Editing a nanobody against a CHRD domain-containing protein

The starting design was a 124-residue nanobody, modelled against a CHRD domain-containing protein from Pseudomonadota.

Target sequence: MPPVQTLAVGSGTIDVAADGTVSGSVKTTGVDGMAAHIHHGAAGANGPVIIPLTKGDAGTWSVPAGAKLTPEQMKAYQAGELYVNVHSAANKGGEVRAQLKP

Starting design: QVQLVESGGSLVQPGGSLRLSCAASGRTFLIYDVGWFRQAPGKEREFVAAIYWIFDDTNYADSAKGRFTLSRDNTKNTVYLQMNSLKPDDTAVYYCAAGSLSDDLSRPEEYYYWGQGTQVTVSS

In silico complex, binder last:
Amino acid sequence: MPPVQTLAVGSGTIDVAADGTVSGSVKTTGVDGMAAHIHHGAAGANGPVIIPLTKGDAGTWSVPAGAKLTPEQMKAYQAGELYVNVHSAANKGGEVRAQLKP
Amino acid sequence: QVQLVESGGSLVQPGGSLRLSCAASGRTFLIYDVGWFRQAPGKEREFVAAIYWIFDDTNYADSAKGRFTLSRDNTKNTVYLQMNSLKPDDTAVYYCAAGSLSDDLSRPEEYYYWGQGTQVTVSS
């Protein structure tokens, strides 16, 4: 279980449609984010990037247009095995992380 | 899917030099760090050197510091390991690996794509 030891907070909504289309954004405060992604990994585990998020203003990270899960990734989503993670220079493995809830 | 192919391994004399290459293909936009590991017969795979792709920040094992240098060519999606002042203890199969941003680049479990390896032999 990879701990994130920070007072940073995040908010936002990532939506997964029945056809696998992904949309939405997250916003963080107290984080100097360098990259953000949706990853495949169960709670407490790390996993590979599946969708890189696009950096916006003021700590906002958005799902790029056209993002879509494969059938295998949809199964992972339904099992609670996808997570969003915001990476910083201080916490290169991630500073703010949340599992996506189906 | 990401594929990694190592090349450049050969037989060299102690004190010699080699340059290893790791070429990435496929969905390379999924790569955020690249590491080199090695495994000698009867030993566990050990960390050699790694680079964070987006931070241009390199890490070296103590055994590699001062002798080995990582570099990259983004136009070819290739990472190079320049190995100088080679010693018999450097004899091993060298593996390239790619990961998704980790706090500790020395941990092989944080790498999700691995090459097949290239043999380096340092012998007089």

Residues are numbered sequentially along each chain, without an antibody numbering scheme. In the binder's CDR1, F29, L30 and Y32 lay against target P52, V49 and H37. In CDR2, Y52, F55 and D57 gathered around target K92, with F55 also covering target M34, S88 and A89. In CDR3, S100, E110 and Y112 met the target loop from N46 to V49, while L101 and D103 reached target H87 and G93.

All structures and binding outcomes here were computed, and none was measured. Each mutant was built on the best design so far, the incumbent, and compared with it. Residues belong to the binder unless labelled as the target's.

1. D103G+Y112R changed both ends of CDR3. D103 had hydrogen-bonded to the backbone of target G93, and Y112 had rested on target G47 and P48. On a quick computational pass, the pair seemed to hurt binding badly. No reliable pose emerged. Losing either the hydrogen bond or the ring could have been responsible.

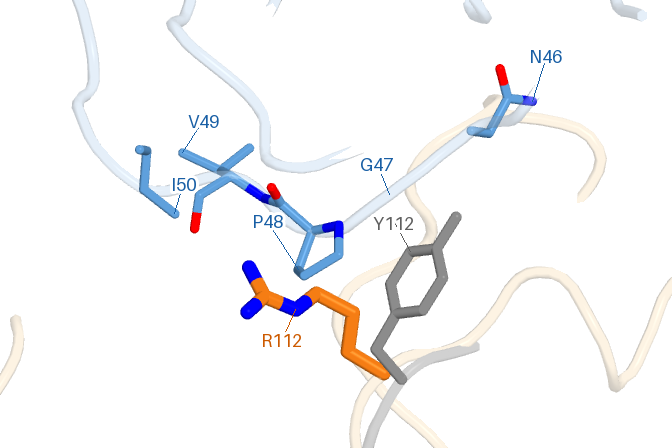
Y112R overlaid on the incumbent's pose near target G47 and P48, with the old side chain gray, the new one orange and target residues blue. Each close-up shows one of several predicted models, with close polar atoms joined by dashes; only those that persist from model to model count as bonds in the text.

2. In Y52N+I54V+S100A, Y52 had leaned on target K92 and I54 had grazed target M34 and A35. S100 had touched target P48 and V49, hydrogen-bonding to the latter's backbone. Predicted binding versus the incumbent was stronger, and this mutant took its place. N52 made no consistent contact, V54 and A100 only brushed the target, and L30 gained target I50. The loops may have settled more favorably, but no single edit could be credited yet.

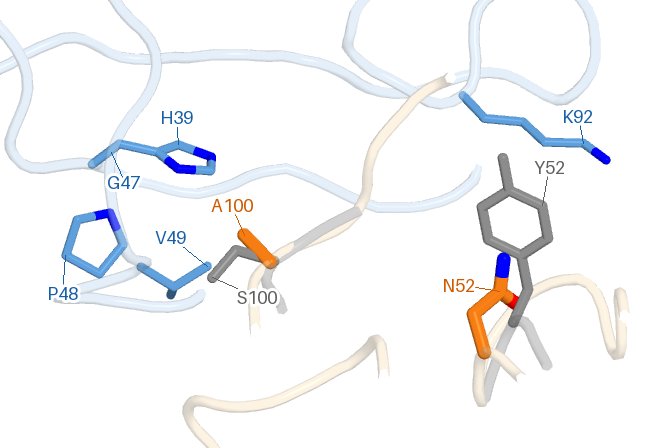
S100A and Y52N with target H39, G47, P48, V49 and K92.

3. Y32S+Y113F altered two tyrosines. Y32 had hydrogen-bonded to target H37 and packed against it and target V49, whereas Y113 had only skimmed target P48. This mutant was predicted to be a far worse binder than the incumbent. It could not be placed with confidence. Shrinking the well-engaged Y32 was the likelier cause, though it was not tested alone.

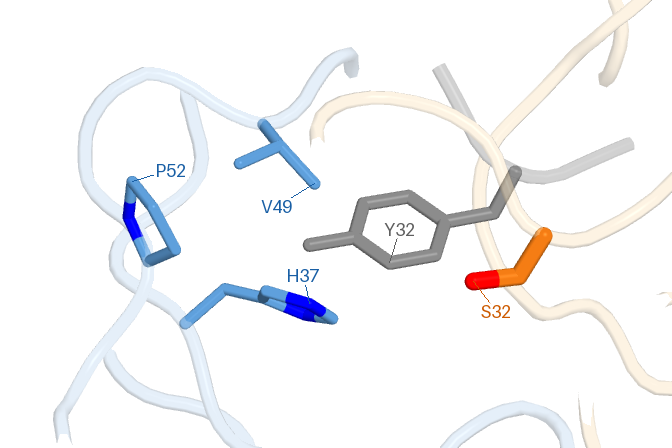
Y32S with target H37, V49 and P52.

4. Y112K replaced a tyrosine that lay on target G47 and P48 and now also hydrogen-bonded to that glycine's backbone. Relative to the incumbent, the edit made the nanobody a much poorer predicted binder, with no dependable pose. Glycine and proline offer a shallow surface that suits a flat ring, and a flexible, charged lysine probably covered it poorly.

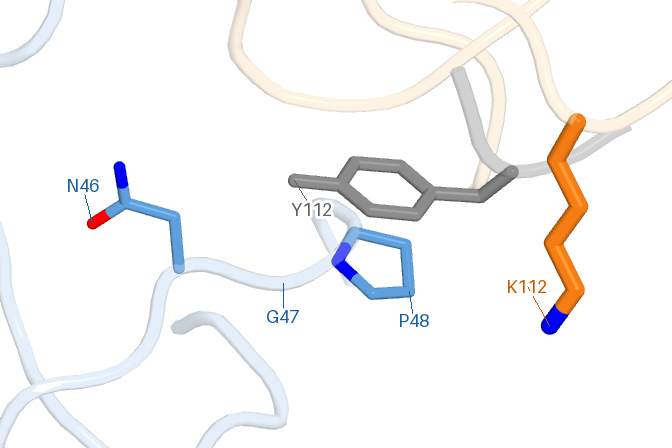
Y112K beside target N46, G47 and P48.

5. L30I+D103L edited a leucine touching target V49 and I50 and an aspartate hydrogen-bonded to the backbone of target K92 and G93. At first look, the modelled pair seemed to hurt binding severely. Its placement was uncertain. Leucine's side chain cannot form hydrogen bonds, and isoleucine's earlier branching may also have disturbed the fit of CDR1.

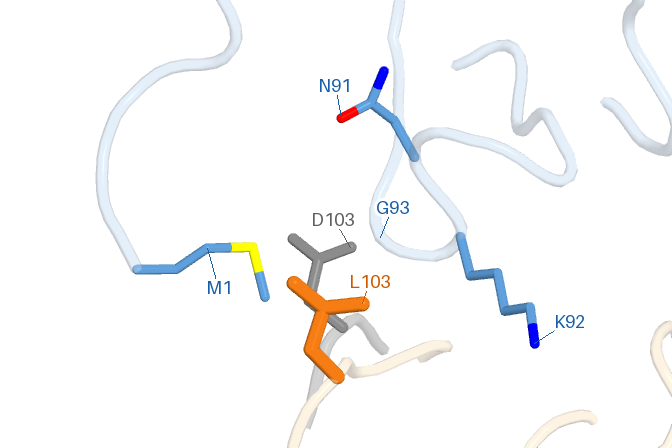
D103L with target M1, N91, K92 and G93.

6. D57A+A100S+Y113F changed D57, which had formed a salt bridge with target K92, and two residues with light contacts: A100 near target H39, G47 and V49, and Y113 near target P48. Against the incumbent, computed binding was far weaker. No convincing pose was found. Removing the lysine's charge partner was one plausible cost among the three edits.

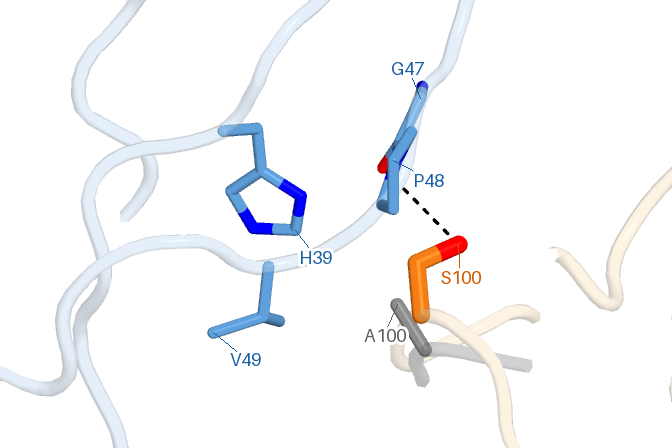
A100S with target H39, G47, P48 and V49.

7. L30Y+L101D replaced two leucines, L30 on target V49 and I50 and L101 on target H87. The mutant was expected to bind the target far worse than the incumbent did. The model gave no trustworthy arrangement. Tyrosine may have crowded the first site, while aspartate may have been costly to strip of water at the second.

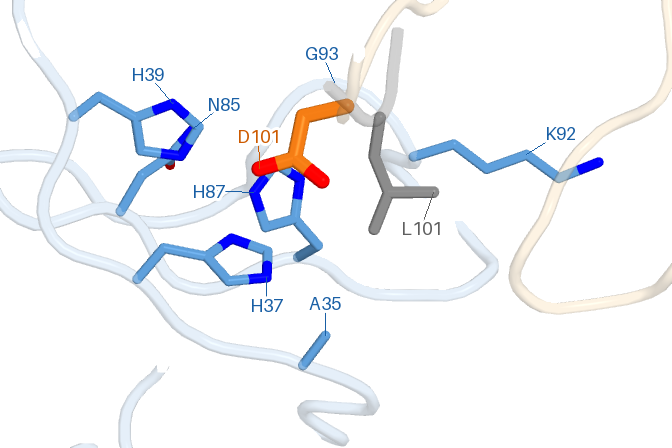
L101D superimposed on the incumbent's pose, with target H37, H39 and H87 among the residues drawn.

8. F29D exchanged the ring resting on target P52 for a short acid. This made the nanobody a better predicted binder than the incumbent, and the edit was kept. D29 hardly reached the proline, so contacts did not explain the gain. The position may simply have been exposed enough to favor a water-loving side chain.

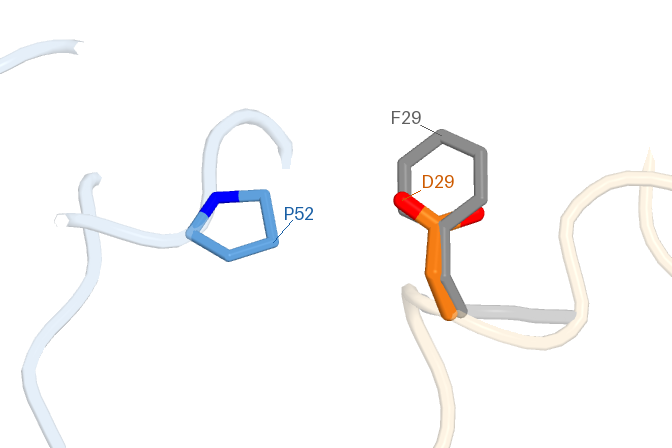
F29D next to target P52.

9. D29E+S102Q+D103N made three polar substitutions. D29 had grazed target P52, S102 had grazed target K92 and G93, and D103 had hydrogen-bonded to the backbone of those two residues. A quick reading of the prediction suggested that the trio hurt binding. All those contacts survived, and D57 added packing against target K92. Losing the negative charge at 103 near that lysine might have mattered, but the contacts gave no clear answer.

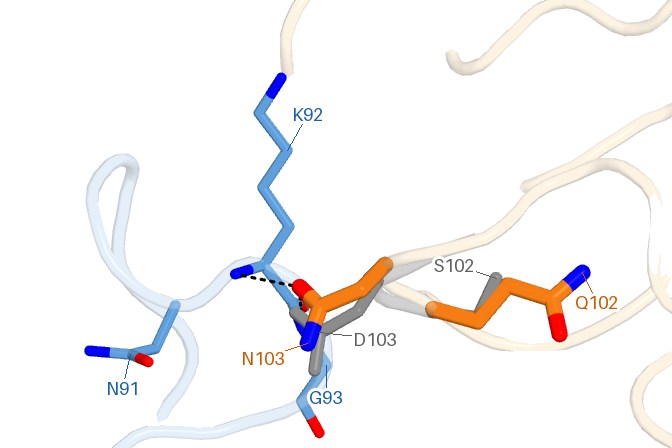
D103N and S102Q with target N91, K92 and G93.

10. N52R+W53L changed two CDR2 residues, neither of which had held a lasting contact with the target. Modelled binding versus the incumbent was stronger, making this the new incumbent. R52 lay against target K92 despite their like charges, and L53 stayed out of steady contact. A100 gained target P48, while D103 lost its hydrogen bond to target K92. Added packing may have outweighed repulsion, although the two edits were never separated.

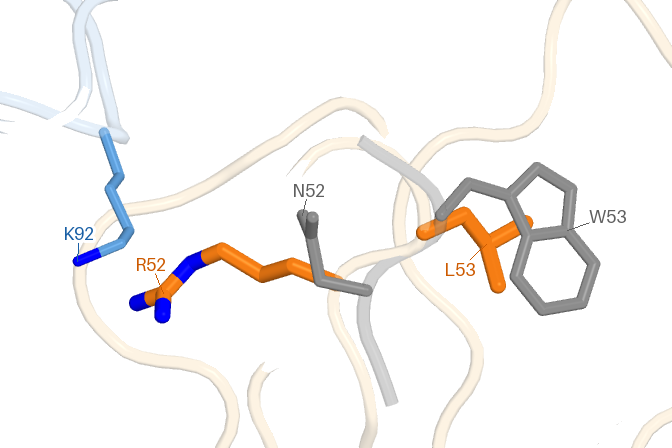
N52R and W53L with target K92.

11. In L30Y+Y32F+L101D, L30 had covered target V49, I50 and P52, Y32 had lain on target H37 and V49, and L101 had met target H87. The mutant was computed to be a much worse binder than the incumbent, and its pose was unresolved. It repeated both edits of mutant 7, which probably explained the loss and left Y32F hard to judge.

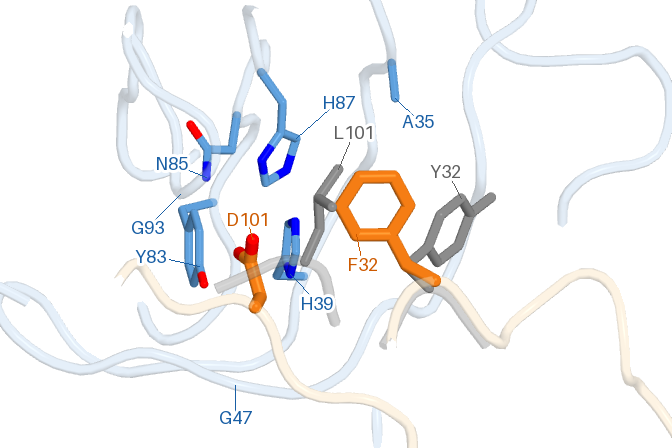
L101D and Y32F laid onto the incumbent's pose, with target residues including A35, H39 and H87.

12. Y112L put a branched hydrocarbon where tyrosine had packed against target G47 and P48 and bonded to the glycine's backbone. Compared with the incumbent, this made a far poorer predicted binder. No credible pose remained. Hydrophobicity alone was evidently insufficient, pointing to the ring's shape, its hydroxyl or both.

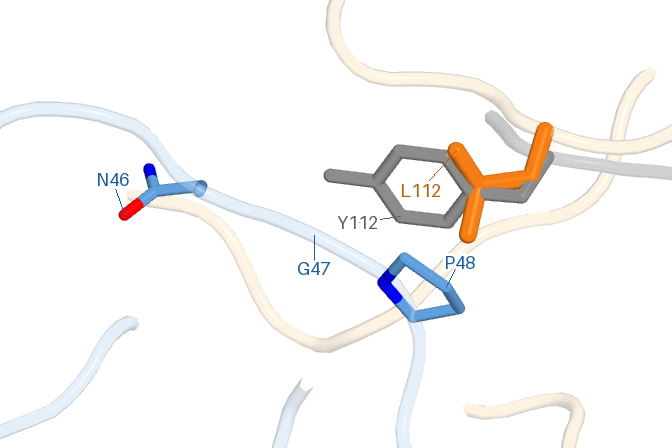
Y112L beside target N46, G47 and P48.

13. Y32D+Y112F changed the tyrosine on target H37 and V49 and the one on target G47 and P48. On a first pass through the model, the pair seemed to hurt binding. D32 hydrogen-bonded to target H37 but lost the ring's packing, while F112 kept its packing without the backbone hydrogen bond. V54 gained target A35, and A100 lost target P48. The loss was milder than with lysine or leucine at 112, suggesting that the ring did much of the work there.

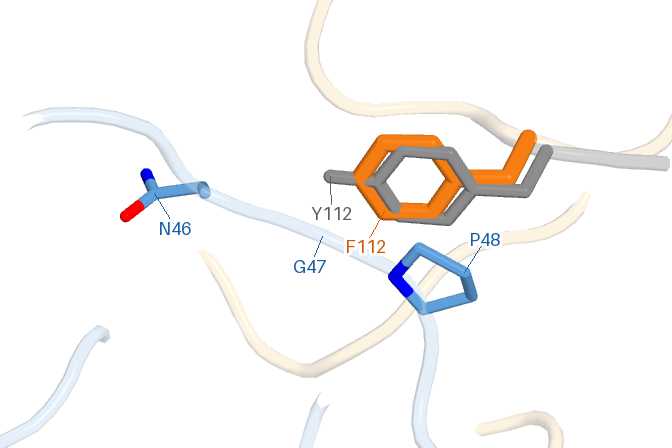
Y112F beside target N46, G47 and P48.

14. Y112R, this time alone, replaced the tyrosine bound to target G47 and P48. Predicted binding was far weaker than the incumbent's. The mutant found no reliable position. Arginine has a flat tip and can donate hydrogen bonds, but its charge and flexibility apparently made it a poor substitute for an aromatic ring.

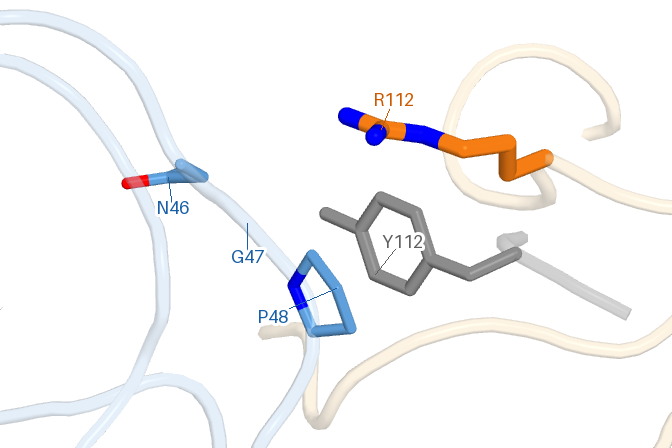
Y112R beside target N46, G47 and P48.

15. D29T+L101E+Y113L combined edits at D29, lightly touching target P52, L101, seated on target H87, and Y113, skimming target P48 and V49. The mutant was modelled as a far worse binder than the incumbent, without a confident placement. A longer acid at 101 had done no better than aspartate, consistent with a nonpolar preference, though other edits always accompanied it.

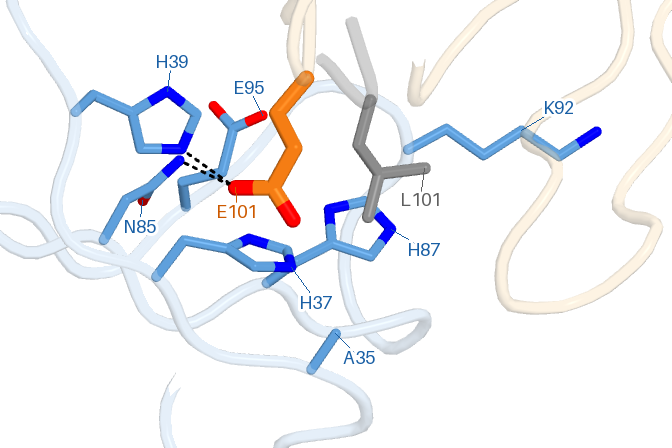
L101E with target residues including H37, H39, H87 and E95.

16. Y32L+Y113L replaced the ring against target H37 and V49 and the one just reaching target P48 and V49. Relative to the incumbent, the edits yielded a much poorer predicted binder. L32 kept both partners, but L113 drifted out of contact and Y112 lost its hydrogen bond to target G47. A100 shifted from target P48 to G47, while V54 gained target A35 and F55 gained target H87. The extra contacts apparently could not offset a less favorable seating of CDR3.

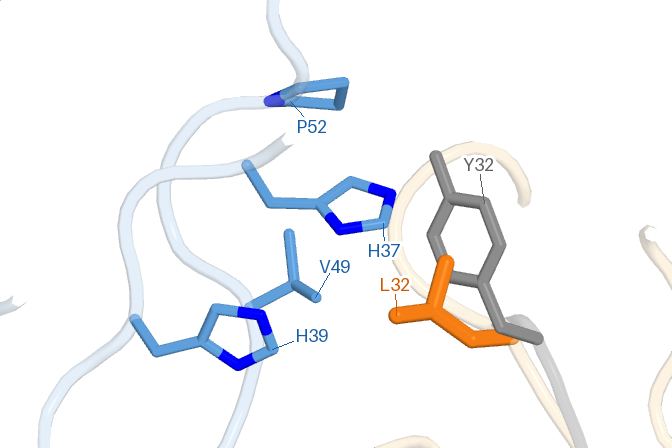
Y32L with target H37, H39, V49 and P52.

17. A100S returned the original serine to a position where alanine had packed against target P48. A quick check of the prediction indicated that it hurt binding. Yet S100 kept that contact, added target V49 and regained the hydrogen bond to its backbone. Burying a hydroxyl may have cost more than the bond repaid. This single edit suggested that alanine had contributed to the gain in mutant 2.

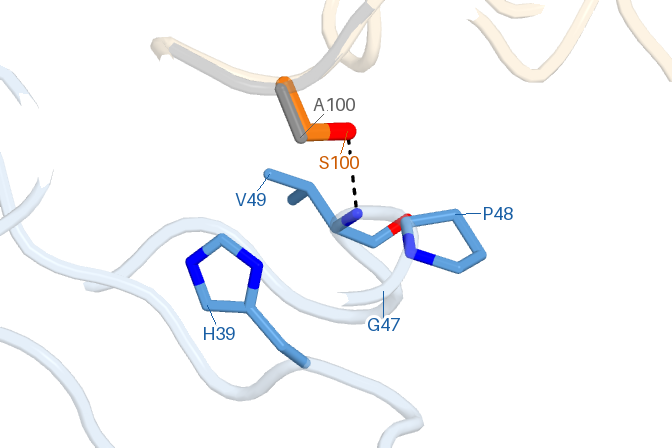
A100S with target H39, G47, P48 and V49.

18. D29F+D103W put aromatics in place of D29, at the edge of target P52, and D103, hydrogen-bonded to target G93. Versus the incumbent, expected binding was far weaker. F29 packed against the proline again, and W103 spread over target P2, V4, N91 and G93 without the hydrogen bond. Reversing a favorable edit and trading a specific polar contact for bulk could both have contributed.

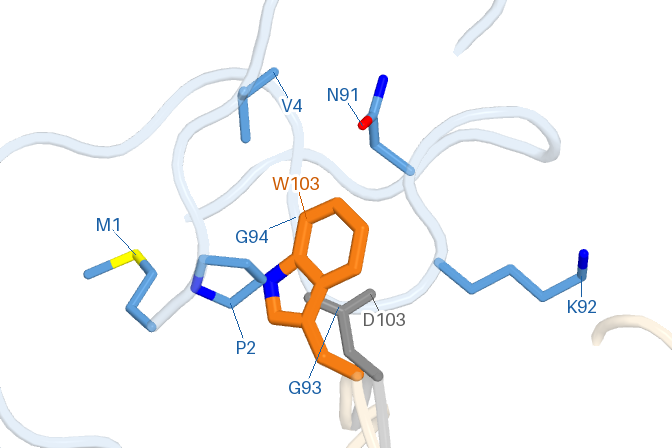
D103W with target residues including P2, V4, N91 and G93.

19. In D29N+E110L+Y113D, E110 had packed against and hydrogen-bonded to target N46. D29 had brushed target P52, and Y113 had brushed target P48 and V49. This mutant was predicted to bind far worse than the incumbent. N29 and L110 made only glancing contacts, and D113 made no stable one. L30 also lost target V49, and Y112 lost its hydrogen bond to target G47, suggesting a general loosening along that target loop.

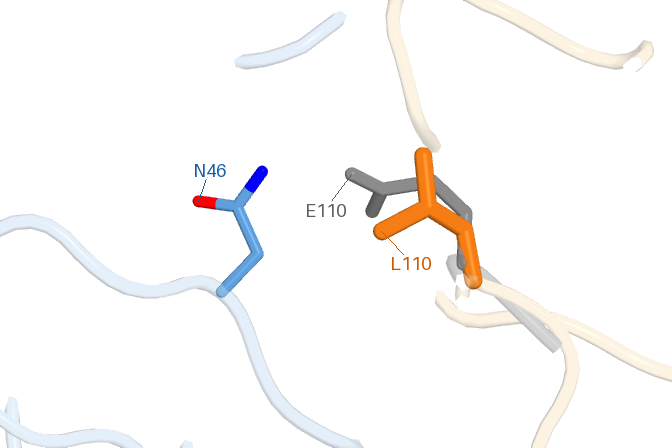
E110L next to target N46.

The best design overall was mutant 10, which differed from the start by F29D+Y52R+W53L+I54V+S100A. Its modelled interface was confident, and it was predicted to bind far better than the starting design.

Final design: QVQLVESGGSLVQPGGSLRLSCAASGRTDLIYDVGWFRQAPGKEREFVAAIRLVFDDTNYADSAKGRFTLSRDNTKNTVYLQMNSLKPDDTAVYYCAAGALSDDLSRPEEYYYWGQGTQVTVSS

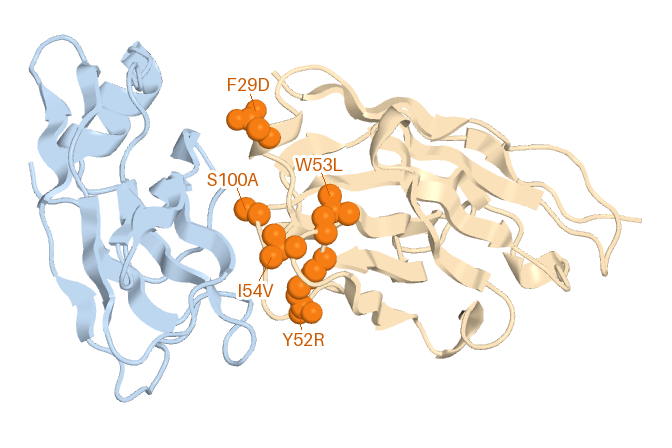
The whole final complex, with the target pale blue, the binder pale orange and side chains that differ from the start as orange spheres.

The predictions favored close coverage of the target loop from N46 to V49. The clearest requirement was an aromatic ring at binder position 112, preferably tyrosine, lying on target G47 and P48. Lysine, arginine and leucine there each brought a large predicted loss. Single edits also favored alanine over serine at 100 and aspartate over phenylalanine at 29, although both offered fewer contacts.

Other preferences rested on combined edits and were less certain. The models favored keeping L30 and Y32 against the target patch of H37, V49, I50 and P52, nonpolar L101 on target H87, and the hydrogen-bonding acids D103 and E110 at target G93 and N46. Target K92 was best flanked by R52, D57 and F55, the last of which was never edited. The changes to avoid were a non-aromatic residue at 112, acids at 101, hydrophobic replacements at 103 or 110, and any edit justified only by its extra contacts.